# Side-chain substitutions in a minibinder for a Gemmataceae peptidylprolyl isomerase

The target is a peptidylprolyl isomerase from Gemmataceae.

Target sequence: MADFLRTAHRGGPGRVLSLTKGVVKTMIVTWKRAAVTVAACVGLTGVGAWHGPVPVSARPADTPEQKPAVQPPKDAAPPAAAPKPGEPVATIFGDVPISREAFADHLIRRYGKQELELFVSNQIVAHAFAQKGLTITPAEIEAMLDATCARRKMTREQLSKELLERQGKTLEEWNEDMMIPTEMLARLCRAKVTAPTEAELRQAFDLRYGEKLDCRIIIWSKEDEARAAYEKVRGSEKEFDAHARRCPQSGKPNSGVAADGRAKPIPRARPFKEHSAEQAVHAAIAKLQPGEVSALTPFEFQGDRGFIVLKCDRVIPADTTKSFEKEKPTLLTDVRNAKAGNEFTKFSAELMREANPKYHLTFPNPVPRAAPPLKK

Starting binder: MSFEEKFYLRGLLYFFFVYGEDFVKNITNTEEIREKLKKMFEEDPHVSKIFLKFFIKRFFGKDF

Predicted starting complex, target first:
């Protein structure tokens, strides 16, 4: 539902062009990687948040390569073992050491400006995570990766390839820089929320497995145009079909709306958002039956006003193979995670205010150009 | 863009990508978020471009 409202909202390219100026510079570099982008887009069909596996909180036997001080290394045998404290990083001419400190200073001068903020951010999260006595296991990270791939309809190989092409990172580097620290943050947020209520779980169940409507939609940006067209389409399938096919969102790639105006199935159940375009659409379809056209319904999307009409072509019955009691454990986890996401905005600001990072390195000049390689 | 804003937006993209759109569907003022994400993409070499691509496509209907 929100997808087609977003796509049709402005109708024109004006806002898109403003965004694309900055993005076009970056996208010139990224367009050479566009084939992976197309494969990732194919992976967007279907599965919502409610189908993701539950993060496991069990304590691990071993710790993977991790920078945060959340958990000390135990039996981990890192493939590229760091030298012991005081050991040189290399020896040249038989007995001349190259110190760890000299190499570290070199790396800080070369890359420090671009690396420091993320590193500090991750240390803040790791510190807060450790203070709460929380842990993350290697098995939990693997399960989260599998669930994420399933949600995005990607294989591990596809994800790894796209990470390397788009970001220049291996999966392991990306886990260290992004997934592990941000999962720590997600768990911190989850620790702050109350257990889902029975009503919340039943609402989630009904949204996922309940009755849905198969509808075609028409969206207008101007009220006078909408009202005039509505009088024509409300009583004529021919007029409805013609107007639906003319909508800017109809048949657009990635709009979620087919060429004939058919949207993704719309749940009959009340959405979680209280004041959103979904609530307006839900009100319009609450009692809509097959063959019926909804009232002309105003909605607001991204600060702009629009008007929507829906025609129900059929009702998709509830999935009676699912029972609330059987699905409850999965729903409990998914709803708790959704509540944690809602908490995240407040917690993010609170954590950064408390951490109040102070930076002591300065980077007055651009990163030096690499010296020519020496031939031996 | 401030350190706090980058931190918030990185987390937002992660929550969306890993846990899905329901995790973030109560976000308001999506146009402000859109402009900040554009700025972050230009300024922050560590922003997850995969997260951003999926987020922009889902909430703004654009290929990225």
């Amino acid at each position: 539902m929100a997808d087609f409202l977003r796509t049709a909202h402005r109708g024109g390219p004006g806002r898109v062009l403003s965004l694309t100026k900055g993005v076009v510079k970056t996208m010139i570099v990224t367009w050479k990687r566009a084939a992976v982008t197309v494969a990732a887009c194919v992976g967007l069909t279907g599965v919502g948040a409610w189908h993701g596996p539950v993060p496991v909180s069990a304590r691990p036997a071993d710790t993977p390569e991790q920078k945060p001080a959340v958990q000390p290394p135990k039996d981990a045998a890192p493939p590229a073992a760091a030298p012991k404290p005081g050991e040189p990083v290399a020896t040249i001419f038989g007995d001349v050491p190259i110190s760890r400190e000299a190499f570290a200073d070199h790396l800080i001068r070369r890359y420090g400006k671009q690396e420091l903020e993320l590193f500090v951010s991750n240390q803040i999260v790791a510190h807060a995570f450790a203070q709460k006595g929380l842990t993350i296991t290697p098995a939990e990270i693997e399960a989260m990766l599998d669930a994420t791939c399933a949600r995005r309809k990607m294989t591990r190989e596809q994800l790894s390839k796209e990470l390397l092409e788009r970001q220049g990172k291996t999966l392991e580097e990306w886990n260290e820089d992004m997934m592990i620290p941000t999962e720590m943050l997600a768990r911190l947020c989850r620790a702050k929320v109350t257990a889902p209520t029975e009503a919340e779980l039943r609402q989630a169940f009904d949204l996922r497995y309940g009755e849905k409507l198969d509808c075609r939609i028409i969206i207008w940006s101007k009220e006078d145009e909408a009202r005039a067209a509505y009088e024509k389409v409300r009583g004529s399938e021919k007029e409805f079909d013609a107007h639906a096919r003319r909508c800017p969102q109809s048949g657009k790639p990635n709009s979620g709306v087919a060429a004939d105006g058919r949207a993704k199935p719309i749940p009959r159940a009340r959405p979680f958002k209280e004041h959103s375009a979904e609530q307006a659409v839900h009100a319009a379809i609450a009692k809509l039956q097959p063959g019926e056209v909804s009232a002309l319904t105003p909605f607001e999307f991204q600060g702009d006003r629009g008007f929507i009409v829906l025609k129900c072509d059929r009702v998709i019955p509830a999935d009676t193979t699912k029972s609330f009691e059987k699905e409850k454990p999965t729903l409990l986890t998914d709803v708790r995670n959704a509540k944690a996401g809602n908490e995240f905005t407040k917690f993010s600001a609170e954590l950064m205010r408390e951490a109040n990072p102070k930076y002591h390195l300065t980077f007055p000049n651009p990163v030096p150009r690499a010296a020519p390689p020496l031939k031996k | 863009m401030s350190f706090e804003e980058k931190f918030y937006l990185r987390g937002l993209l992660y929550f969306f990508f890993v846990y899905g759109e329901d995790f973030v569907k109560n976000i308001t003022n999506t146009e402000e978020i859109r402009e900040k994400l554009k700025k972050m993409f230009e300024e922050d070499p560590h922003v997850s471009k995969i997260f951003l691509k999926f987020f922009i496509k889902r909430f703004f209907g654009k290929d990225f």

Nothing here is measured experimentally; both the structures and the effects on binding are computational predictions.

## H to K at position 46

Should H to K at position 46 go into the next round? No; it is predicted to undermine binding severely.

The binder's H46 sits in a loop, hydrogen bonding to the target's E115 and the backbone of Q114 while resting against L118. Lysine might seem a natural partner for glutamate, but the variant yields no reliable model of the complex. The starting binder remains the template, the best design so far.

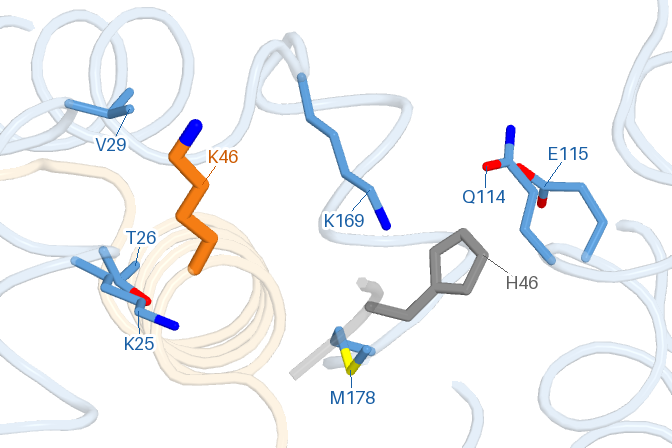
H to K at position 46, overlaid on the earlier pose, with the old side chain gray, the new one orange and target residues including Q114, E115 and K169 blue. Here and below, any dashes link polar atoms that lie close in one sampled model; a bond that most other predictions lack is treated as absent in the text.

## F to H at position 3 and F to Y at position 60

Do F to H at position 3 and F to Y at position 60 improve affinity? Yes, predicted affinity improves.

In the binder's first helix, F3 lies against target residues E117, S121, I124, M352 and P357. Histidine keeps the E117 contact and hydrogen bonds to the target's Y359. In the third helix, Y60 meets the target's N254, where F60 has no steady partner. The pose shifts, and this trial cannot separate the two substitutions. Both enter the template.

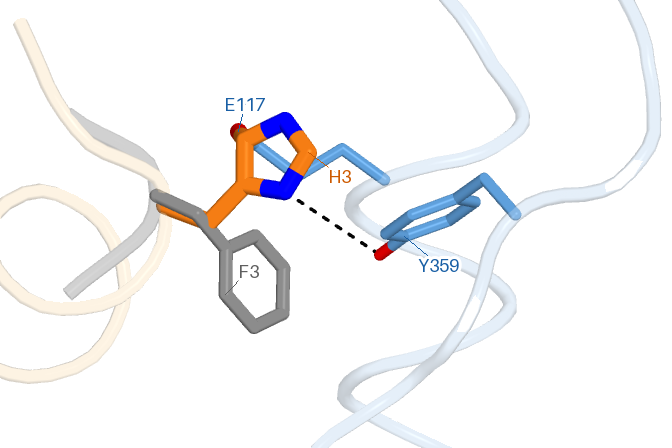
F to H at position 3, with the old binder overlaid on the new pose beside target residues E117 and Y359.

## H to R at position 46 and K to M at position 62

Do H to R at position 46 and K to M at position 62 favor binding or disfavor it? They strongly disfavor it in the prediction.

The template's H46 now also hydrogen bonds to the target's K169, while its loop residue K62 makes no lasting contact. The variant cannot be placed with confidence and is dropped. Given the lysine result, a long, positive side chain probably fits poorly at position 46.

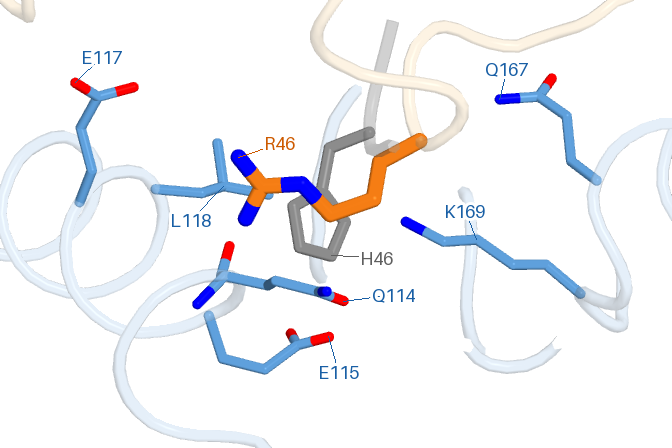
H to R at position 46, overlaid on the earlier pose near target residues E115, Q167 and K169.

## F to L at position 17 and K to L at position 25

Would F to L at position 17 and K to L at position 25 make a stronger or weaker binder? Weaker, as modelled.

In the first helix, the binder's F17 leans on target residues T148 and R152, and its backbone hydrogen bonds to R152. Leucine touches both and reaches the target's W174, but lacks that bond. Binder loop position 25 loses only a glancing contact. As the pose shifts, the binder's Y14 also loses its hydrogen bond to the target's E183. Neither substitution is kept.

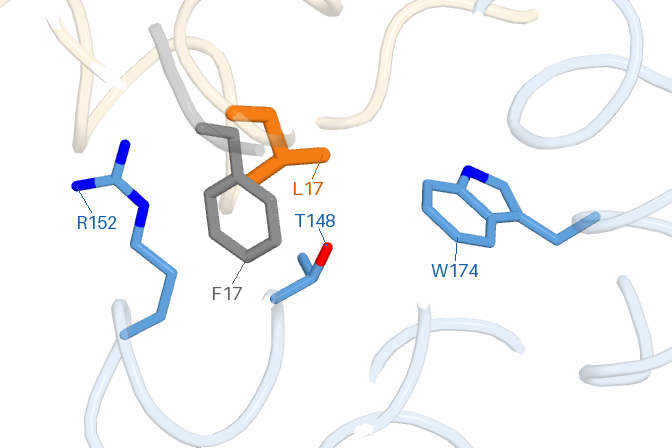
F to L at position 17, with target residues T148, R152 and W174.

## F to K at position 17 and E to L at position 32

Would F to K at position 17 and E to L at position 32 be a gain or a loss for binding? A large predicted loss.

No dependable pose emerges. Lysine would replace a ring lying against the target's R152 with a like charge, a plausible cause. The binder's E32, in the second helix, has no steady target contact, though its replacement could also contribute. The template stands.

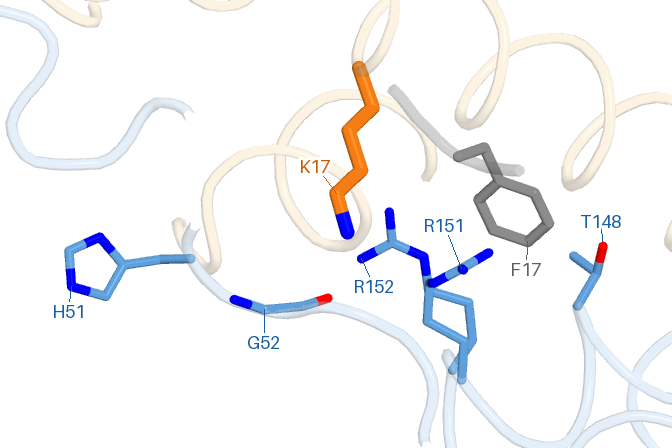
F to K at position 17, overlaid on the earlier pose near target residues T148, R151 and R152.

## F to W at position 15 and E to D at position 43

Is binding gained or reduced with F to W at position 15 and E to D at position 43? Predicted binding is reduced.

The binder's F15, in the first helix, sits against target residues A186 and F344. Tryptophan also reaches A340 and G341, but the pose moves, perhaps to accommodate the larger ring. Binder position 43, in the second helix, has no steady partner in either form. The pair is left out.

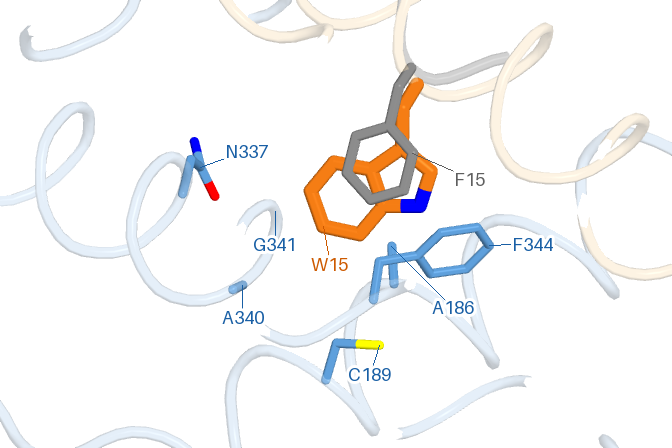
F to W at position 15, with target residues including A186, A340, G341 and F344.

## F to Y at position 7

Should F to Y at position 7 be carried forward? No; it is expected to damage binding badly.

The binder's F7 projects from the first helix into a largely hydrophobic pocket of target residues S121, V125, L185, S348, L351 and M352. Tyrosine adds just a hydroxyl, yet leaves no trustworthy pose. The pocket probably lacks room for that group or a well-placed partner for it.

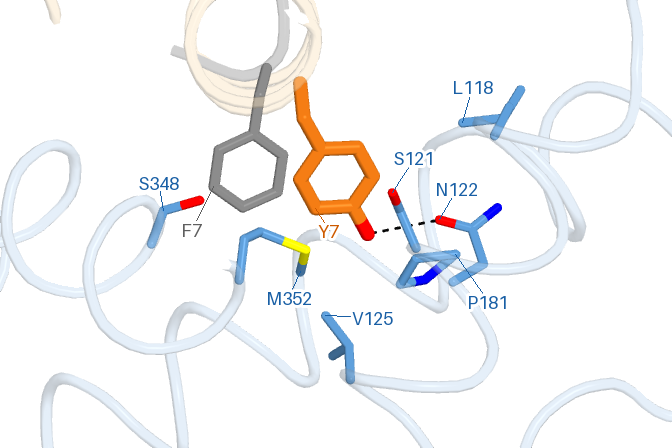
F to Y at position 7, with target residues including S121, V125, S348 and M352.

## F to S at positions 23 and 59

Does F to S at both positions 23 and 59 improve affinity? No, computed affinity drops.

The binder's loop residue F23 rests on the target's N337, whereas serine only brushes that area. Position 59, in the binder's third helix, grazes the target's N254 either way. The pose shifts, and the binder's F16 no longer nestles against the target's R152. Lost aromatic surface may explain the drop, and the template keeps both phenylalanines.

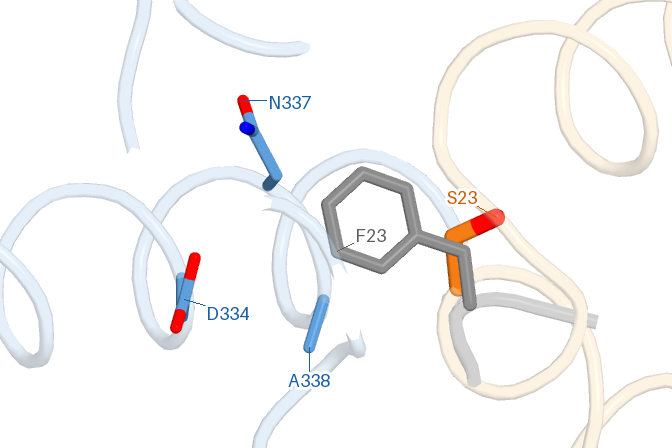
F to S at position 23, with target residues D334, N337 and A338.

## I to F at position 33

Does I to F at position 33 favor binding or disfavor it? It is predicted to disfavor it.

Neither side chain makes steady target contact from this site in the second helix. The binder nonetheless moves, gaining some contacts and losing others, including the hydrogen bond from its H46 to the target's K169. The contacts offer no clear explanation. Isoleucine stays.

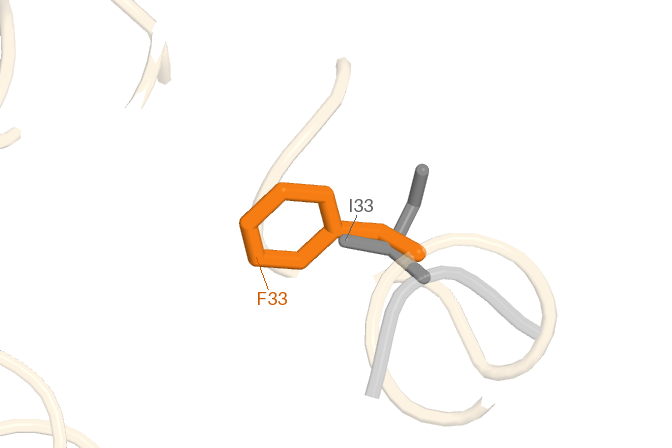
I to F at position 33, with the old binder overlaid on the new pose and no target residue close enough to draw.

## Y to L at position 8 and E to S at position 21

With Y to L at position 8 and E to S at position 21, is the binder stronger or weaker? Much weaker, by prediction.

In the first helix, the binder's Y8 lies against target residues F344 and T345 and hydrogen bonds to T345. Leucine preserves the packing but cannot make that bond, which may matter. In the binder's loop, S21 gives up a faint contact with the target's R152, and the pose shifts. Neither substitution is retained.

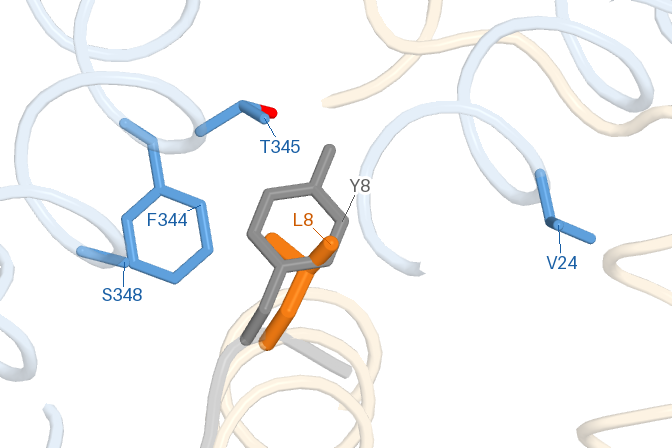
Y to L at position 8, with target residues including F344, T345 and S348.

## Y to V at position 19

Would Y to V at position 19 be a gain or a loss for binding? A predicted gain.

At the end of the first helix, the binder's Y19 hydrogen bonds to target residues E183 and R190 and touches A186. Valine instead bonds through its backbone to the target's R151. In the shifted pose, the binder's L12 meets the target's F344, and its Y14 leaves target residues M179 and E183 for W174. The smaller side chain may let the helix settle more favorably. V19 joins the template.

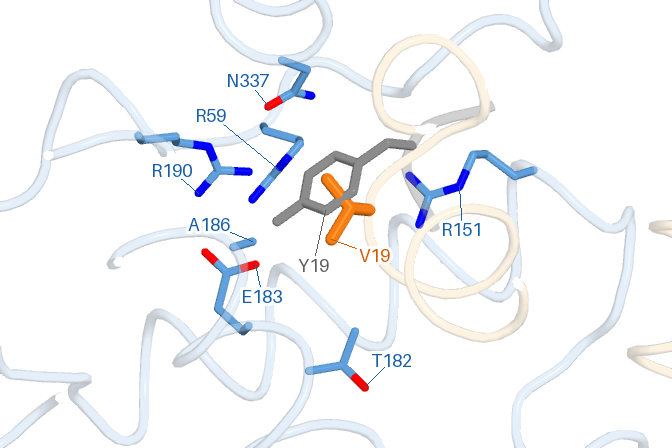
Y to V at position 19, with target residues including R151, E183, A186 and R190.

## H to Y at position 3

Is binding gained or reduced with H to Y at position 3? Modelled binding is sharply reduced.

The template's H3 now fits against target residues E117, V120 and M352, hydrogen bonding to S121, Y359 and the backbone of E117. Tyrosine gives no convincing pose, possibly because its hydroxyl-tipped ring is too long for the site. It is discarded.

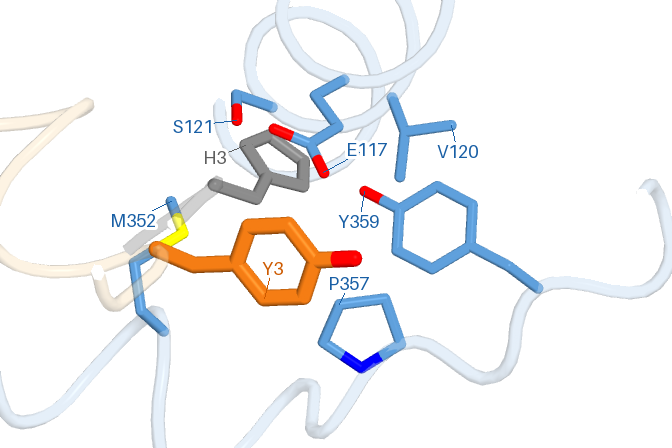
H to Y at position 3, with target residues including E117, S121, M352 and Y359.

## H to F at position 3

Should H to F at position 3 go into the template? Yes; it is predicted to boost binding.

Restoring phenylalanine trades histidine's hydrogen bonds for packing against target residues E117, S121, I124, M352 and P357, with a shift in pose. A nonpolar ring seems to fill this site better. That suggests Y60 drove the earlier paired gain, although it is never tried alone.

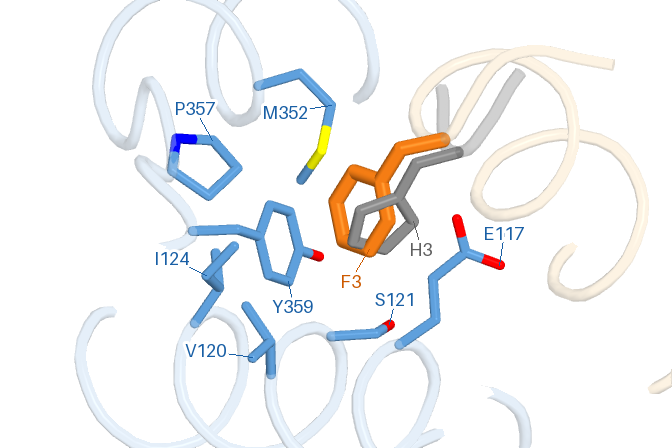
H to F at position 3, with target residues including I124, M352 and P357.

## N to E at position 29 and R to I at position 58

Do N to E at position 29 and R to I at position 58 improve affinity? No, predicted affinity drops steeply.

The binder's loop residue N29 only skims the target's R6, and its third-helix R58 has no steady partner. These sparse contacts do not explain why the variant has no reliable pose. The template is unchanged.

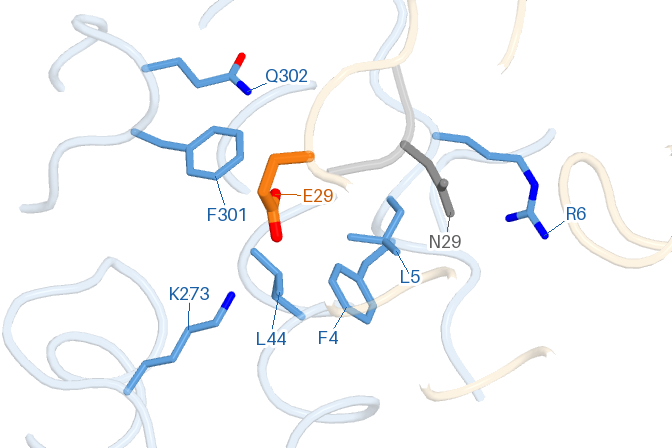
N to E at position 29, overlaid on the earlier pose near target residues including R6 and K273.

## F to Y at position 51

Does F to Y at position 51 favor binding or disfavor it? It favors it in the prediction.

In the third helix, the binder's F51 contacts target residues L159, L163 and W174. Tyrosine hydrogen bonds to the target's Q167 and W174 while lying against Q167 and M178, so this hydroxyl probably helps because it finds partners. The pose shifts too, bringing the binder's F41 against the target's K376. Y51 is kept.

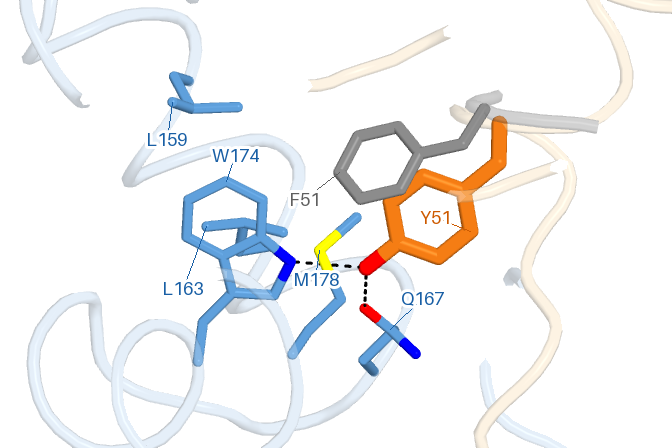
F to Y at position 51, with target residues L159, L163, Q167, W174 and M178.

## The resulting binder

The best design carries Y to V at position 19, F to Y at position 51 and F to Y at position 60, and is predicted to bind far better than the start.

Final sequence: MSFEEKFYLRGLLYFFFVVGEDFVKNITNTEEIREKLKKMFEEDPHVSKIYLKFFIKRFYGKDF

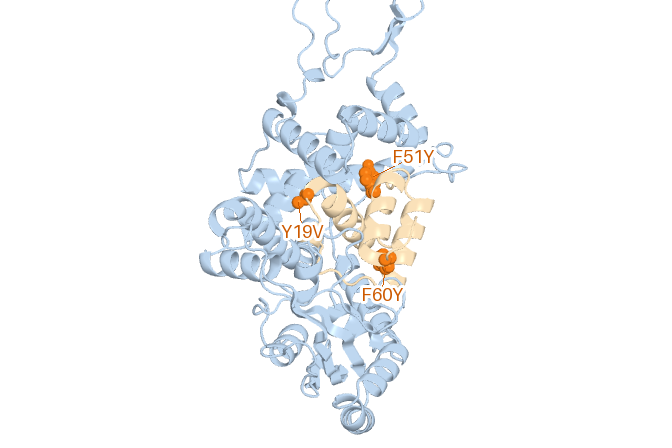
The final complex, with the target pale blue, the binder pale orange and the side chains that differ from the start as orange spheres.

## What this target wants from a binder

The predictions favor an aromatic face on the binder's first helix: phenylalanine at positions 3 and 7 around the target's M352, Y8 and F15 beside the target's F344, and F17 against the target's R152. Binder position 19 does better with compact valine than with tyrosine. Elsewhere on the binder, they favor histidine at 46, a hydrogen-bonding tyrosine at 51, and probably phenylalanine at 23 and tyrosine at 60. The evidence for positions 8, 15, 17, 23 and 60 comes only from paired substitutions.

The predictions argue against tyrosine at 3 or 7, phenylalanine at 33, and long, positive side chains at 46 and probably 17. An added hydroxyl appears useful where it can reach a polar partner, and costly where a plain ring already fills a snug pocket.